Interviewer: The target is a bacterial DUF551 domain-containing protein, possibly just one domain of it.

Target sequence: MEWIKCISGQMPEDDERYKGKKVINVIATTNKGVVTKVQRIFNDYANIWYWGRICGGMRAWMPLPEPYKEKH

The starting binder is an antibody Fv, numbered sequentially along each chain: VH: QVQLVQSGGGVVQPRRSLRLSCAASGFTFSDYSMHWVRQAPGKGLEWVAVIWDDGSRKYYADSVKGRFTVSRDNSKNTLYLQMNSLRAEDTSVYYCARLDDLGYDGLNLTYNMATWGQGTLVTVSS VL: QPVLTQPPSASGSPGQRVTISCSGSSSYIDENSVNWYQQLPGTAPKLLIYSNNKRPSGVPDRFSGSKSGTSASLAISGLQSEDEAVYYCAAWFPRVTPGDVFGGGTKLTVL

Backbone model:
Amino acid sequence: MEWIKCISGQMPEDDERYKGKKVINVIATTNKGVVTKVQRIFNDYANIWYWGRICGGMRAWMPLPEPYKEKH
Amino acid sequence: QVQLVQSGGGVVQPRRSLRLSCAASGFTFSDYSMHWVRQAPGKGLEWVAVIWDDGSRKYYADSVKGRFTVSRDNSKNTLYLQMNSLRAEDTSVYYCARLDDLGYDGLNLTYNMATWGQGTLVTVSS
Amino acid sequence: QPVLTQPPSASGSPGQRVTISCSGSSSYIDENSVNWYQQLPGTAPKLLIYSNNKRPSGVPDRFSGSKSGTSASLAISGLQSEDEAVYYCAAWFPRVTPGDVFGGGTKLTVL
Repeated sequence: MEWIKCISGQMPEDDERYKGKKVINVIATTNKGVVTKVQRIFNDYANIWYWGRICGGMRAWMPLPEPYKEKH
Repeated sequence: QVQLVQSGGGVVQPRRSLRLSCAASGFTFSDYSMHWVRQAPGKGLEWVAVIWDDGSRKYYADSVKGRFTVSRDNSKNTLYLQMNSLRAEDTSVYYCARLDDLGYDGLNLTYNMATWGQGTLVTVSS
Repeated sequence: QPVLTQPPSASGSPGQRVTISCSGSSSYIDENSVNWYQQLPGTAPKLLIYSNNKRPSGVPDRFSGSKSGTSASLAISGLQSEDEAVYYCAAWFPRVTPGDVFGGGTKLTVL
């Protein structure tokens, strides 16, 4: 998995994986270098996308991994 | 030891301005988004504004948008609310609060406001 | 705009159990965590319950929270005179605002 830099046209809402979604869960690197799960959220009233309640801006993001699956 | 101490309130005439301050101690101020919440006399709590930890994003309730500006000085551990064009309906006790992100419980982000300032009364009257 | 509805008042005698409800539109309460705040007269709000049913350190276990469907509830058992306060439910509605939405508050009187 590669990091996707947070720049215009490359945000989670621009990715075909999330077409039609208004709340997108991703892994992000904050501007302080912390890796965390975070929401990318469309505000219906302001008509803007924003990062959830986790602080600050995000430097990069990637999709959540698939859940661990047990194997024989 | 985690503390928010507020100042800057008072009585002011309509259409005037005030600036509220909220001084933080006992934690790394620059790691937290900060919120303003107000309460009109005899009324409930109303969220007013938020500023991200680095100051990069600010959001406002519709009732104050265009008149109030939230800001922060991370070098002074201080949060501000600049209130312009004040109206009678802005009369409230104003609280600053720190948002705590407590991580995920399963798929849900767990968060709260456990740290509040003591409140600052702003009275807008002629 | 989401609204959280609480009864404006509640009452009980010392030692009794009281509950305070918090109702929202069906989809919002069901999807979001509810916090509860206690506000004693003349003081700032104090976090009482978070994430529907969790207590911060220092909150006695006679305070409990629950959520079912479109409704959340705060229960106070062993009611004491110092529990006389206003209680607010709150939730975050990310599609609406980055801030919390608060219920109207419930004034609890200890008789």

Where is the site?

Designer: On target strands carrying K37, I41, N43 and Y50, and loops carrying K32, D44 and R53 through G56. Every structure and outcome here is computed, with no affinity measurement behind it.

Interviewer: Light-chain R95, in CDR-L3, lies against target K22 and V23, hydrogen-bonds to the F42 and D44 backbones, and salt-bridges D44. With R95->V, is binding tightened or loosened?

Designer: Greatly loosened, by the look of the prediction. No reliable pose emerges. Valine presumably lacks the reach and charge to engage target D44.

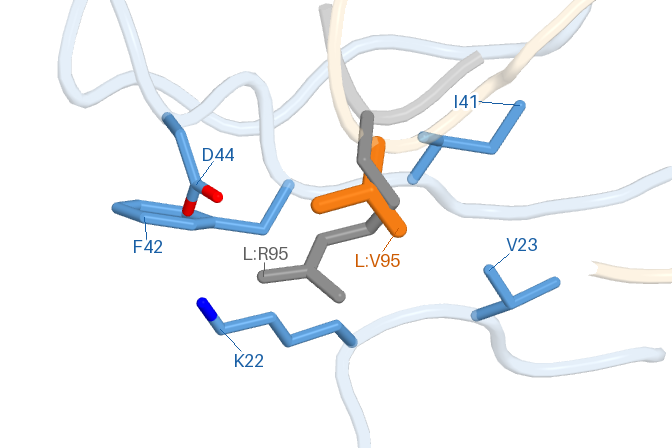
Light-chain R95->V near target K22, V23 and D44, with old side chains gray, new ones orange and target residues blue. Only one of the repeated predictions is pictured each time, with dashes for its possible hydrogen bonds; the discussion ignores those that don't recur across predictions.

Interviewer: Heavy-chain D54 grazes target G56, and heavy-chain Y104 has no lasting contact. Do D54->Q and Y104->L together push affinity up or down?

Designer: Up, as modelled, so this becomes the working design. Neither new residue holds a contact, and heavy-chain W52 leaves target G56, so the gain is unexplained.

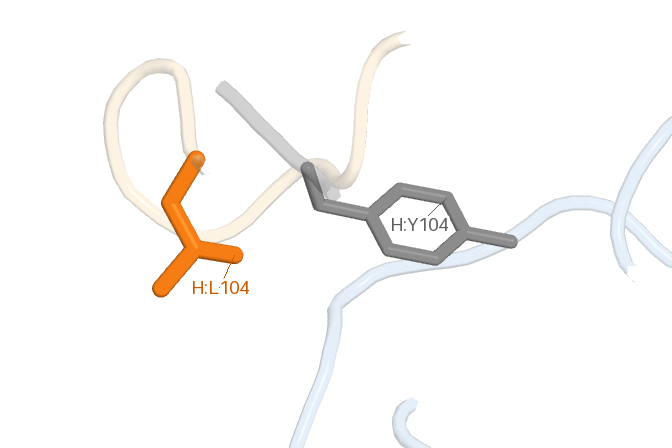
Heavy-chain Y104->L, with no target residue near enough to draw.

Interviewer: Heavy-chain Y59 skims target Y45, A46 and I48, and light-chain R95 still pairs with target D44. Suppose we introduce Y59->F and R95->H?

Designer: Predicted binding weakens sharply, with no dependable pose. Histidine, shorter and mostly neutral, may forfeit the salt bridge, though losing the tyrosine hydroxyl could also matter.

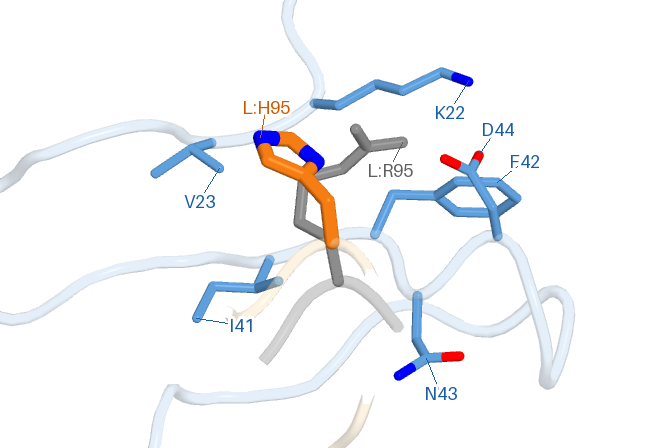
Light-chain R95->H near target K22, F42 and D44.

Interviewer: Heavy-chain L99 rests against target R53. With L99->V, plus light-chain R95->K at the D44 salt bridge, is binding tightened or loosened?

Designer: Much loosened in the model, which finds no convincing pose. Lysine keeps the charge, so arginine's flat, hydrogen-bonding tip may matter, but the shorter valine could also be responsible.

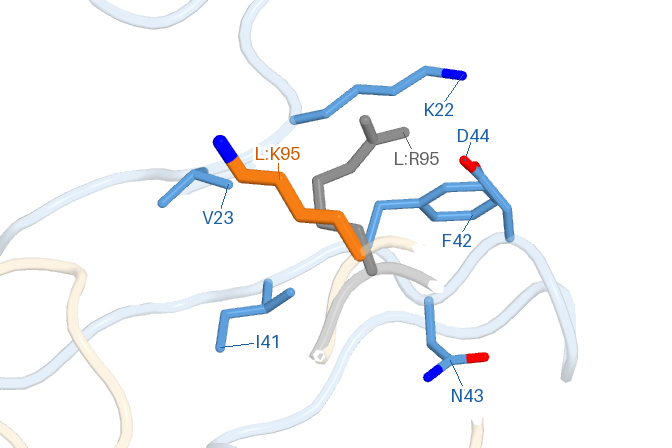
Light-chain R95->K near target K22, F42 and D44.

Interviewer: Light-chain P94 sits against target I41, its backbone bonding to N43 and Y50. Does P94->Y push affinity up or down?

Designer: Far down, by prediction, and the pose becomes uncertain. Proline probably shapes the loop for those bonds, and tyrosine may be too bulky.

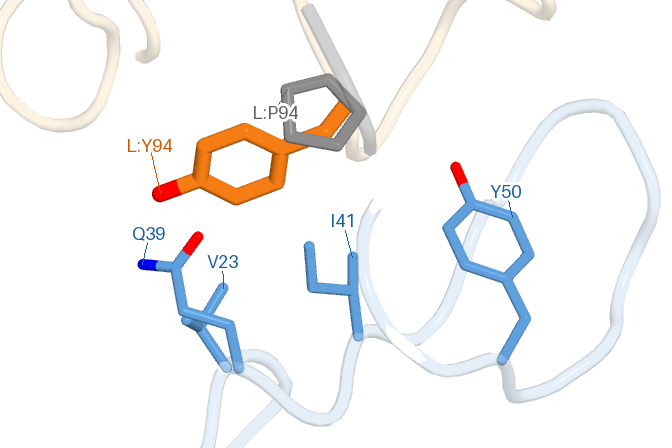
Light-chain P94->Y near target I41 and Y50.

Interviewer: Heavy-chain S33, in CDR-H1, just brushes target C55. What would S33->H do?

Designer: Binding is predicted to improve, and we keep it. Histidine packs against target C55, its ring likely filling space serine left empty. Heavy-chain Y111 replaces W52 against that cysteine, while heavy-chain D53 and D62 gain hydrogen bonds to target G56 and Y45, respectively.

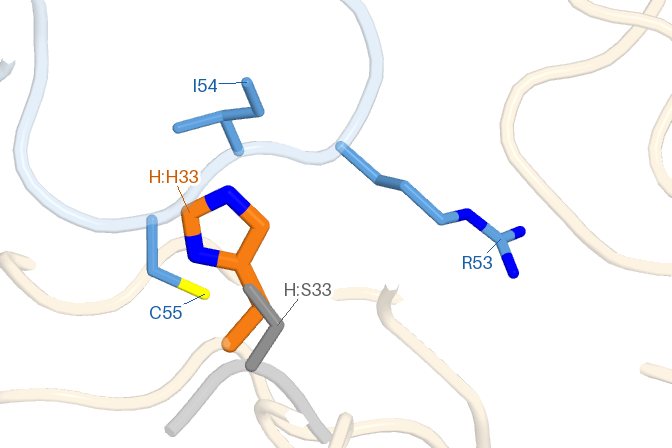
Heavy-chain S33->H near target R53, I54 and C55.

Interviewer: Light-chain D30 has no regular contact, while R95 bonds to target F42 and D44. Do D30->I and R95->P tighten or loosen binding?

Designer: They loosen it greatly in the prediction, leaving no trustworthy pose. Proline lacks both the charge and a backbone hydrogen donor, a plausible cause, though the mutations aren't separated.

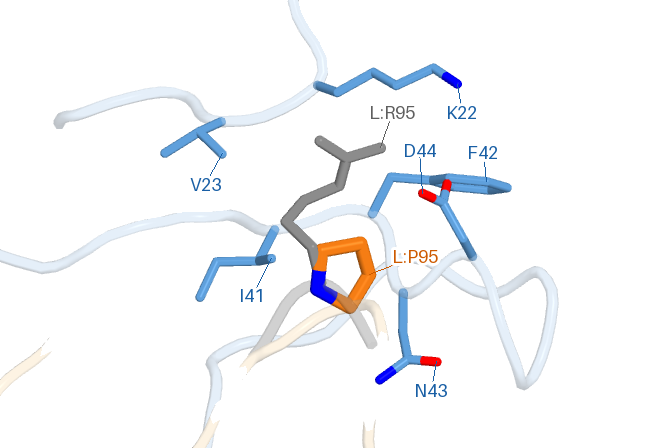
Light-chain R95->P near target F42, N43 and D44.

Interviewer: Light-chain P98 lightly touches target N43, Y45 and R53, and its neighbor G99 grazes R53. Your opinion on P98->Y with G99->K: up or down?

Designer: Steeply down, as computed, without a settled pose. Lysine might repel target R53, or two larger side chains might crowd the loop.

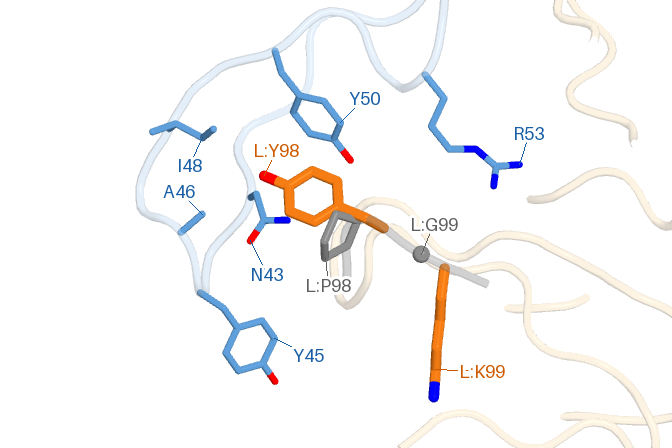
Light-chain P98->Y and G99->K near target N43, Y50 and R53.

Interviewer: Suppose that same lightly touching proline changes alone, as light-chain P98->L?

Designer: Binding would likely improve, the model says, and this is the new working design. Leucine packs against target N43 and Y50, probably burying more surface. Light-chain T97 gains a backbone bond to target N43. CDR-H3 trades contacts, gaining packing at target I54 and K37 but losing it at V34, along with backbone bonds to T36 and K37.

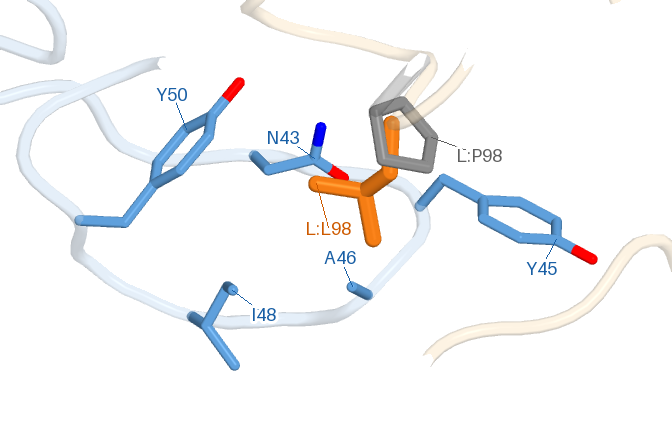
Light-chain P98->L near target N43, I48 and Y50.

Interviewer: Heavy-chain R57 hydrogen-bonds to the backbone of target W49. Does R57->N tighten or loosen binding?

Designer: Seemingly neither, by prediction, so R57 stays. Asparagine makes no persistent contact, suggesting that bond contributes little.

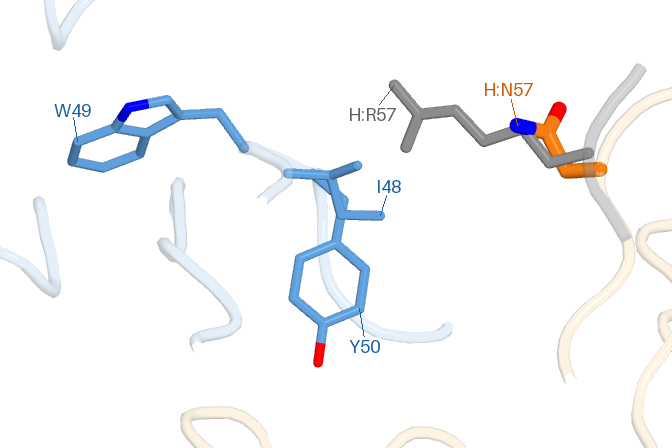
Heavy-chain R57->N near target I48, W49 and Y50.

Interviewer: Light-chain L98 lies against target N43 and Y50. Does L98->T move affinity up or down?

Designer: Far down, in the model. Threonine only skims target N43, Y45, A46 and R53, and heavy-chain D101 leaves target I54. A short, polar side chain apparently can't fill the space beside Y50.

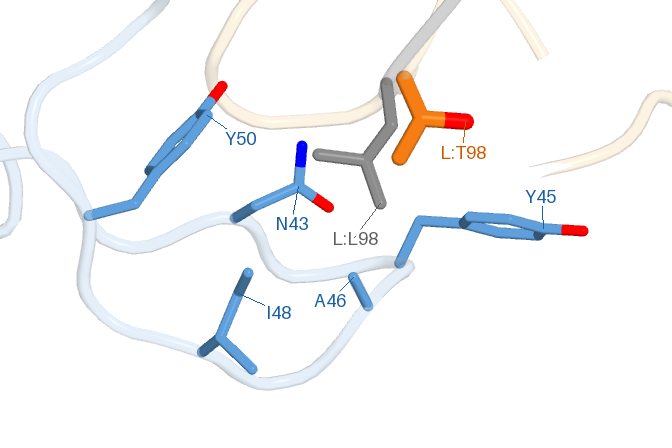
Light-chain L98->T near target N43, A46 and Y50.

Interviewer: Light-chain W92 covers target Y50, G52 and R53. What would happen with W92->E?

Designer: Predicted binding would weaken drastically, with no credible pose. Glutamate might seem a partner for R53, but this patch probably needs the broad aromatic face.

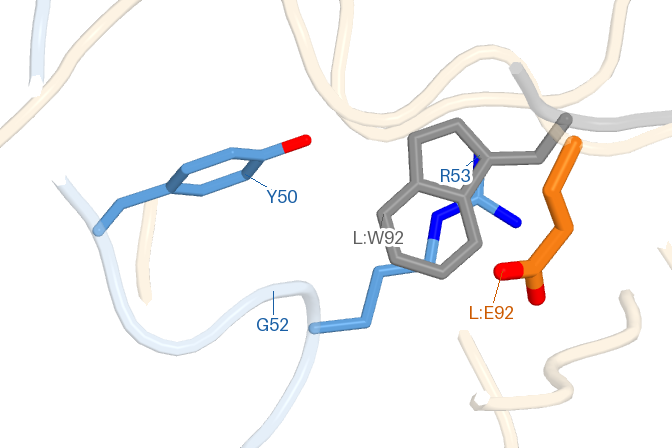
Light-chain W92->E near target Y50, G52 and R53.

Interviewer: Back to light-chain L98, against target N43 and Y50. Is binding tightened or loosened with L98->F?

Designer: Neither, as modelled, so leucine stays. Phenylalanine keeps both contacts and adds target A46 and I48. The heavy chain regains backbone bonds to target T36 and K37 but loses packing at Y50, I54 and K37, perhaps an even trade.

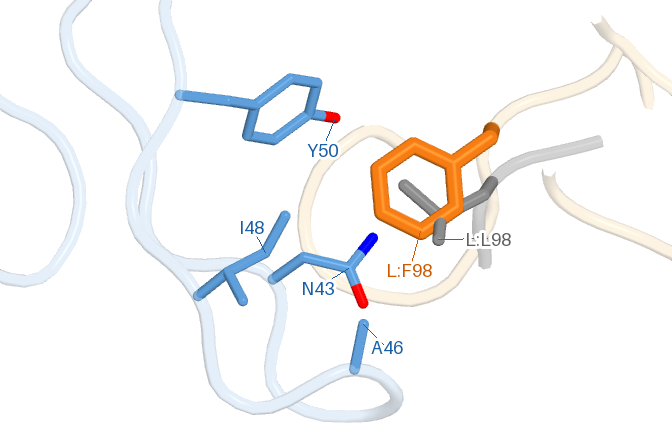
Light-chain L98->F near target N43, A46, I48 and Y50.

Interviewer: Light-chain V96 brushes target N43, D44 and Y45. Does V96->I push affinity up or down?

Designer: Neither direction, the prediction suggests. Isoleucine brushes the same residues, its extra carbon apparently finding nothing to fill. Valine stays.

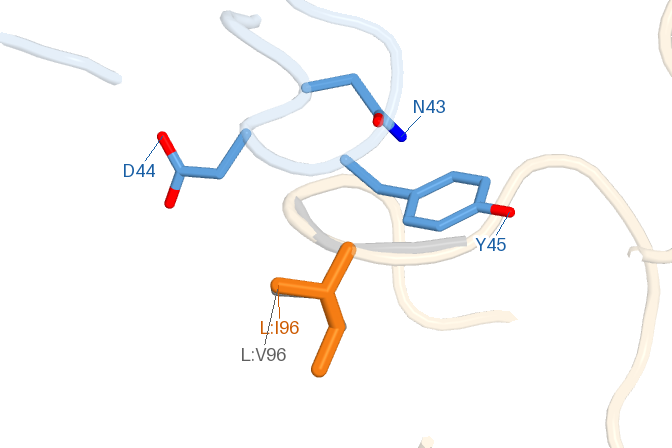
Light-chain V96->I near target N43, D44 and Y45.

Interviewer: Heavy-chain L107 makes glancing contact with target K37. Suppose we introduce L107->M?

Designer: Little change is expected, and we leave it out. Methionine holds no contact, so this side chain probably matters little.

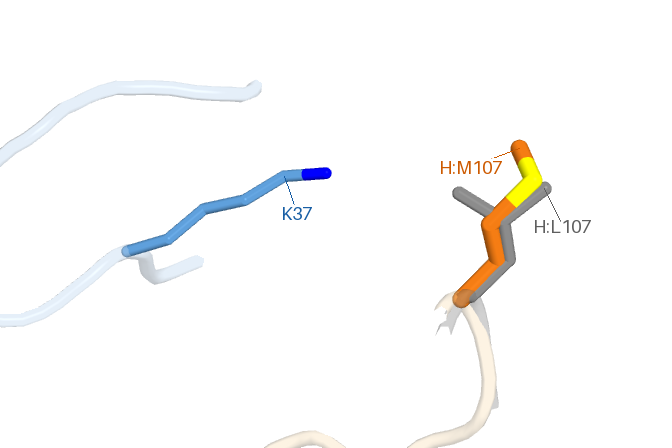
Heavy-chain L107->M near target K37.

Interviewer: Heavy-chain L104 leans on target K37, which L107 grazes. Do L104->Y and L107->Q tighten or loosen binding?

Designer: Seemingly neither, as computed, so both leucines remain. Tyrosine also leans on K37, while glutamine makes no stable contact. Either a ring or a branched chain can evidently lie along the lysine.

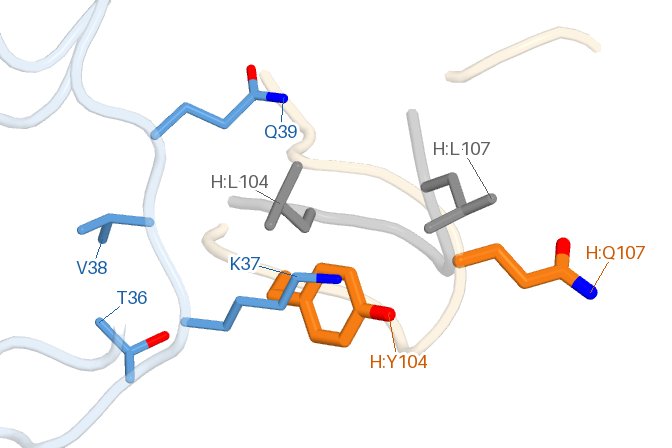
Heavy-chain L104->Y and L107->Q near target T36, K37 and Q39.

Interviewer: Heavy-chain N112, in CDR-H3, has no consistent target contact. Does N112->D send affinity up or down?

Designer: Up, by prediction, and it joins the working design. Aspartate salt-bridges target R53, likely helping by adding opposite charge without bulk. Heavy-chain L99 gains target C55, L107 bonds to T36 and L104 shifts from K37 to V34, while heavy-chain D101 loses target I54.

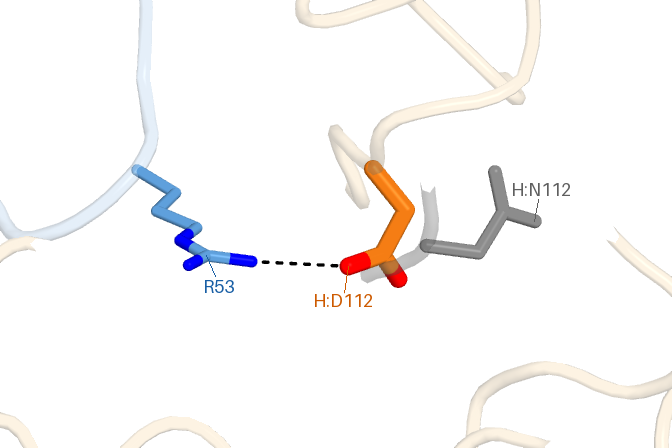
Heavy-chain N112->D near target R53.

Interviewer: Heavy-chain D31 salt-bridges target K32. What would D31->E do?

Designer: Probably very little to predicted binding, so aspartate stays. Glutamate keeps the bridge, the flexible lysine presumably accommodating either length.

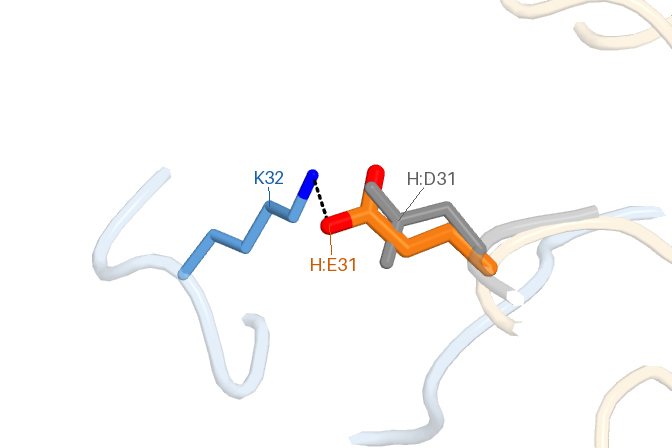
Heavy-chain D31->E near target K32.

Interviewer: Which design comes out best overall?

Designer: The one carrying heavy-chain S33->H, D54->Q, Y104->L and N112->D, with light-chain P98->L. It is predicted to bind far better than the start, with a confidently modelled interface.

Final sequence: VH: QVQLVQSGGGVVQPRRSLRLSCAASGFTFSDYHMHWVRQAPGKGLEWVAVIWDQGSRKYYADSVKGRFTVSRDNSKNTLYLQMNSLRAEDTSVYYCARLDDLGLDGLNLTYDMATWGQGTLVTVSS VL: QPVLTQPPSASGSPGQRVTISCSGSSSYIDENSVNWYQQLPGTAPKLLIYSNNKRPSGVPDRFSGSKSGTSASLAISGLQSEDEAVYYCAAWFPRVTLGDVFGGGTKLTVL

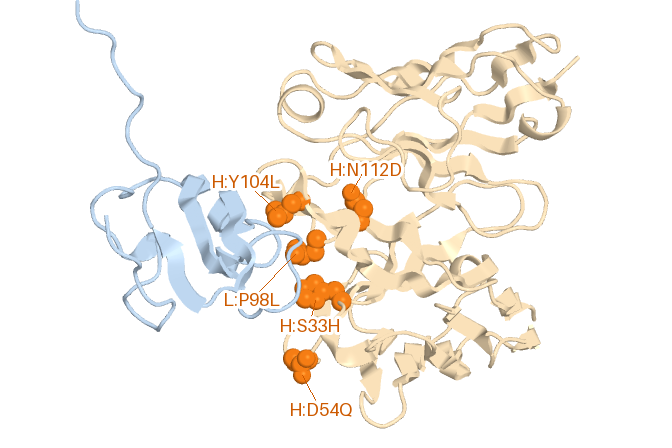
The final complex, target pale blue and binder pale orange, with side chains that differ from the start as orange spheres.

Interviewer: What does this target want from a binder?

Designer: The predictions favor a well-filled CDR-L3: light-chain W92 over target Y50, G52 and R53, light-chain P94 against I41, light-chain R95 paired with D44, and leucine or phenylalanine at light-chain 98 against N43 and Y50. They also favor heavy-chain H33 against target C55, acids at heavy-chain 112 and light-chain 100 around target R53, and either acid at heavy-chain 31 for target K32. Heavy-chain 57, 104 and 107 and light-chain 96 tolerate the replacements tried.

They disfavor every design that replaces light-chain R95, although only valine is tried alone. In the same loop, they argue against glutamate at 92, tyrosine at 94, threonine at 98, and tyrosine at 98 combined with lysine at 99.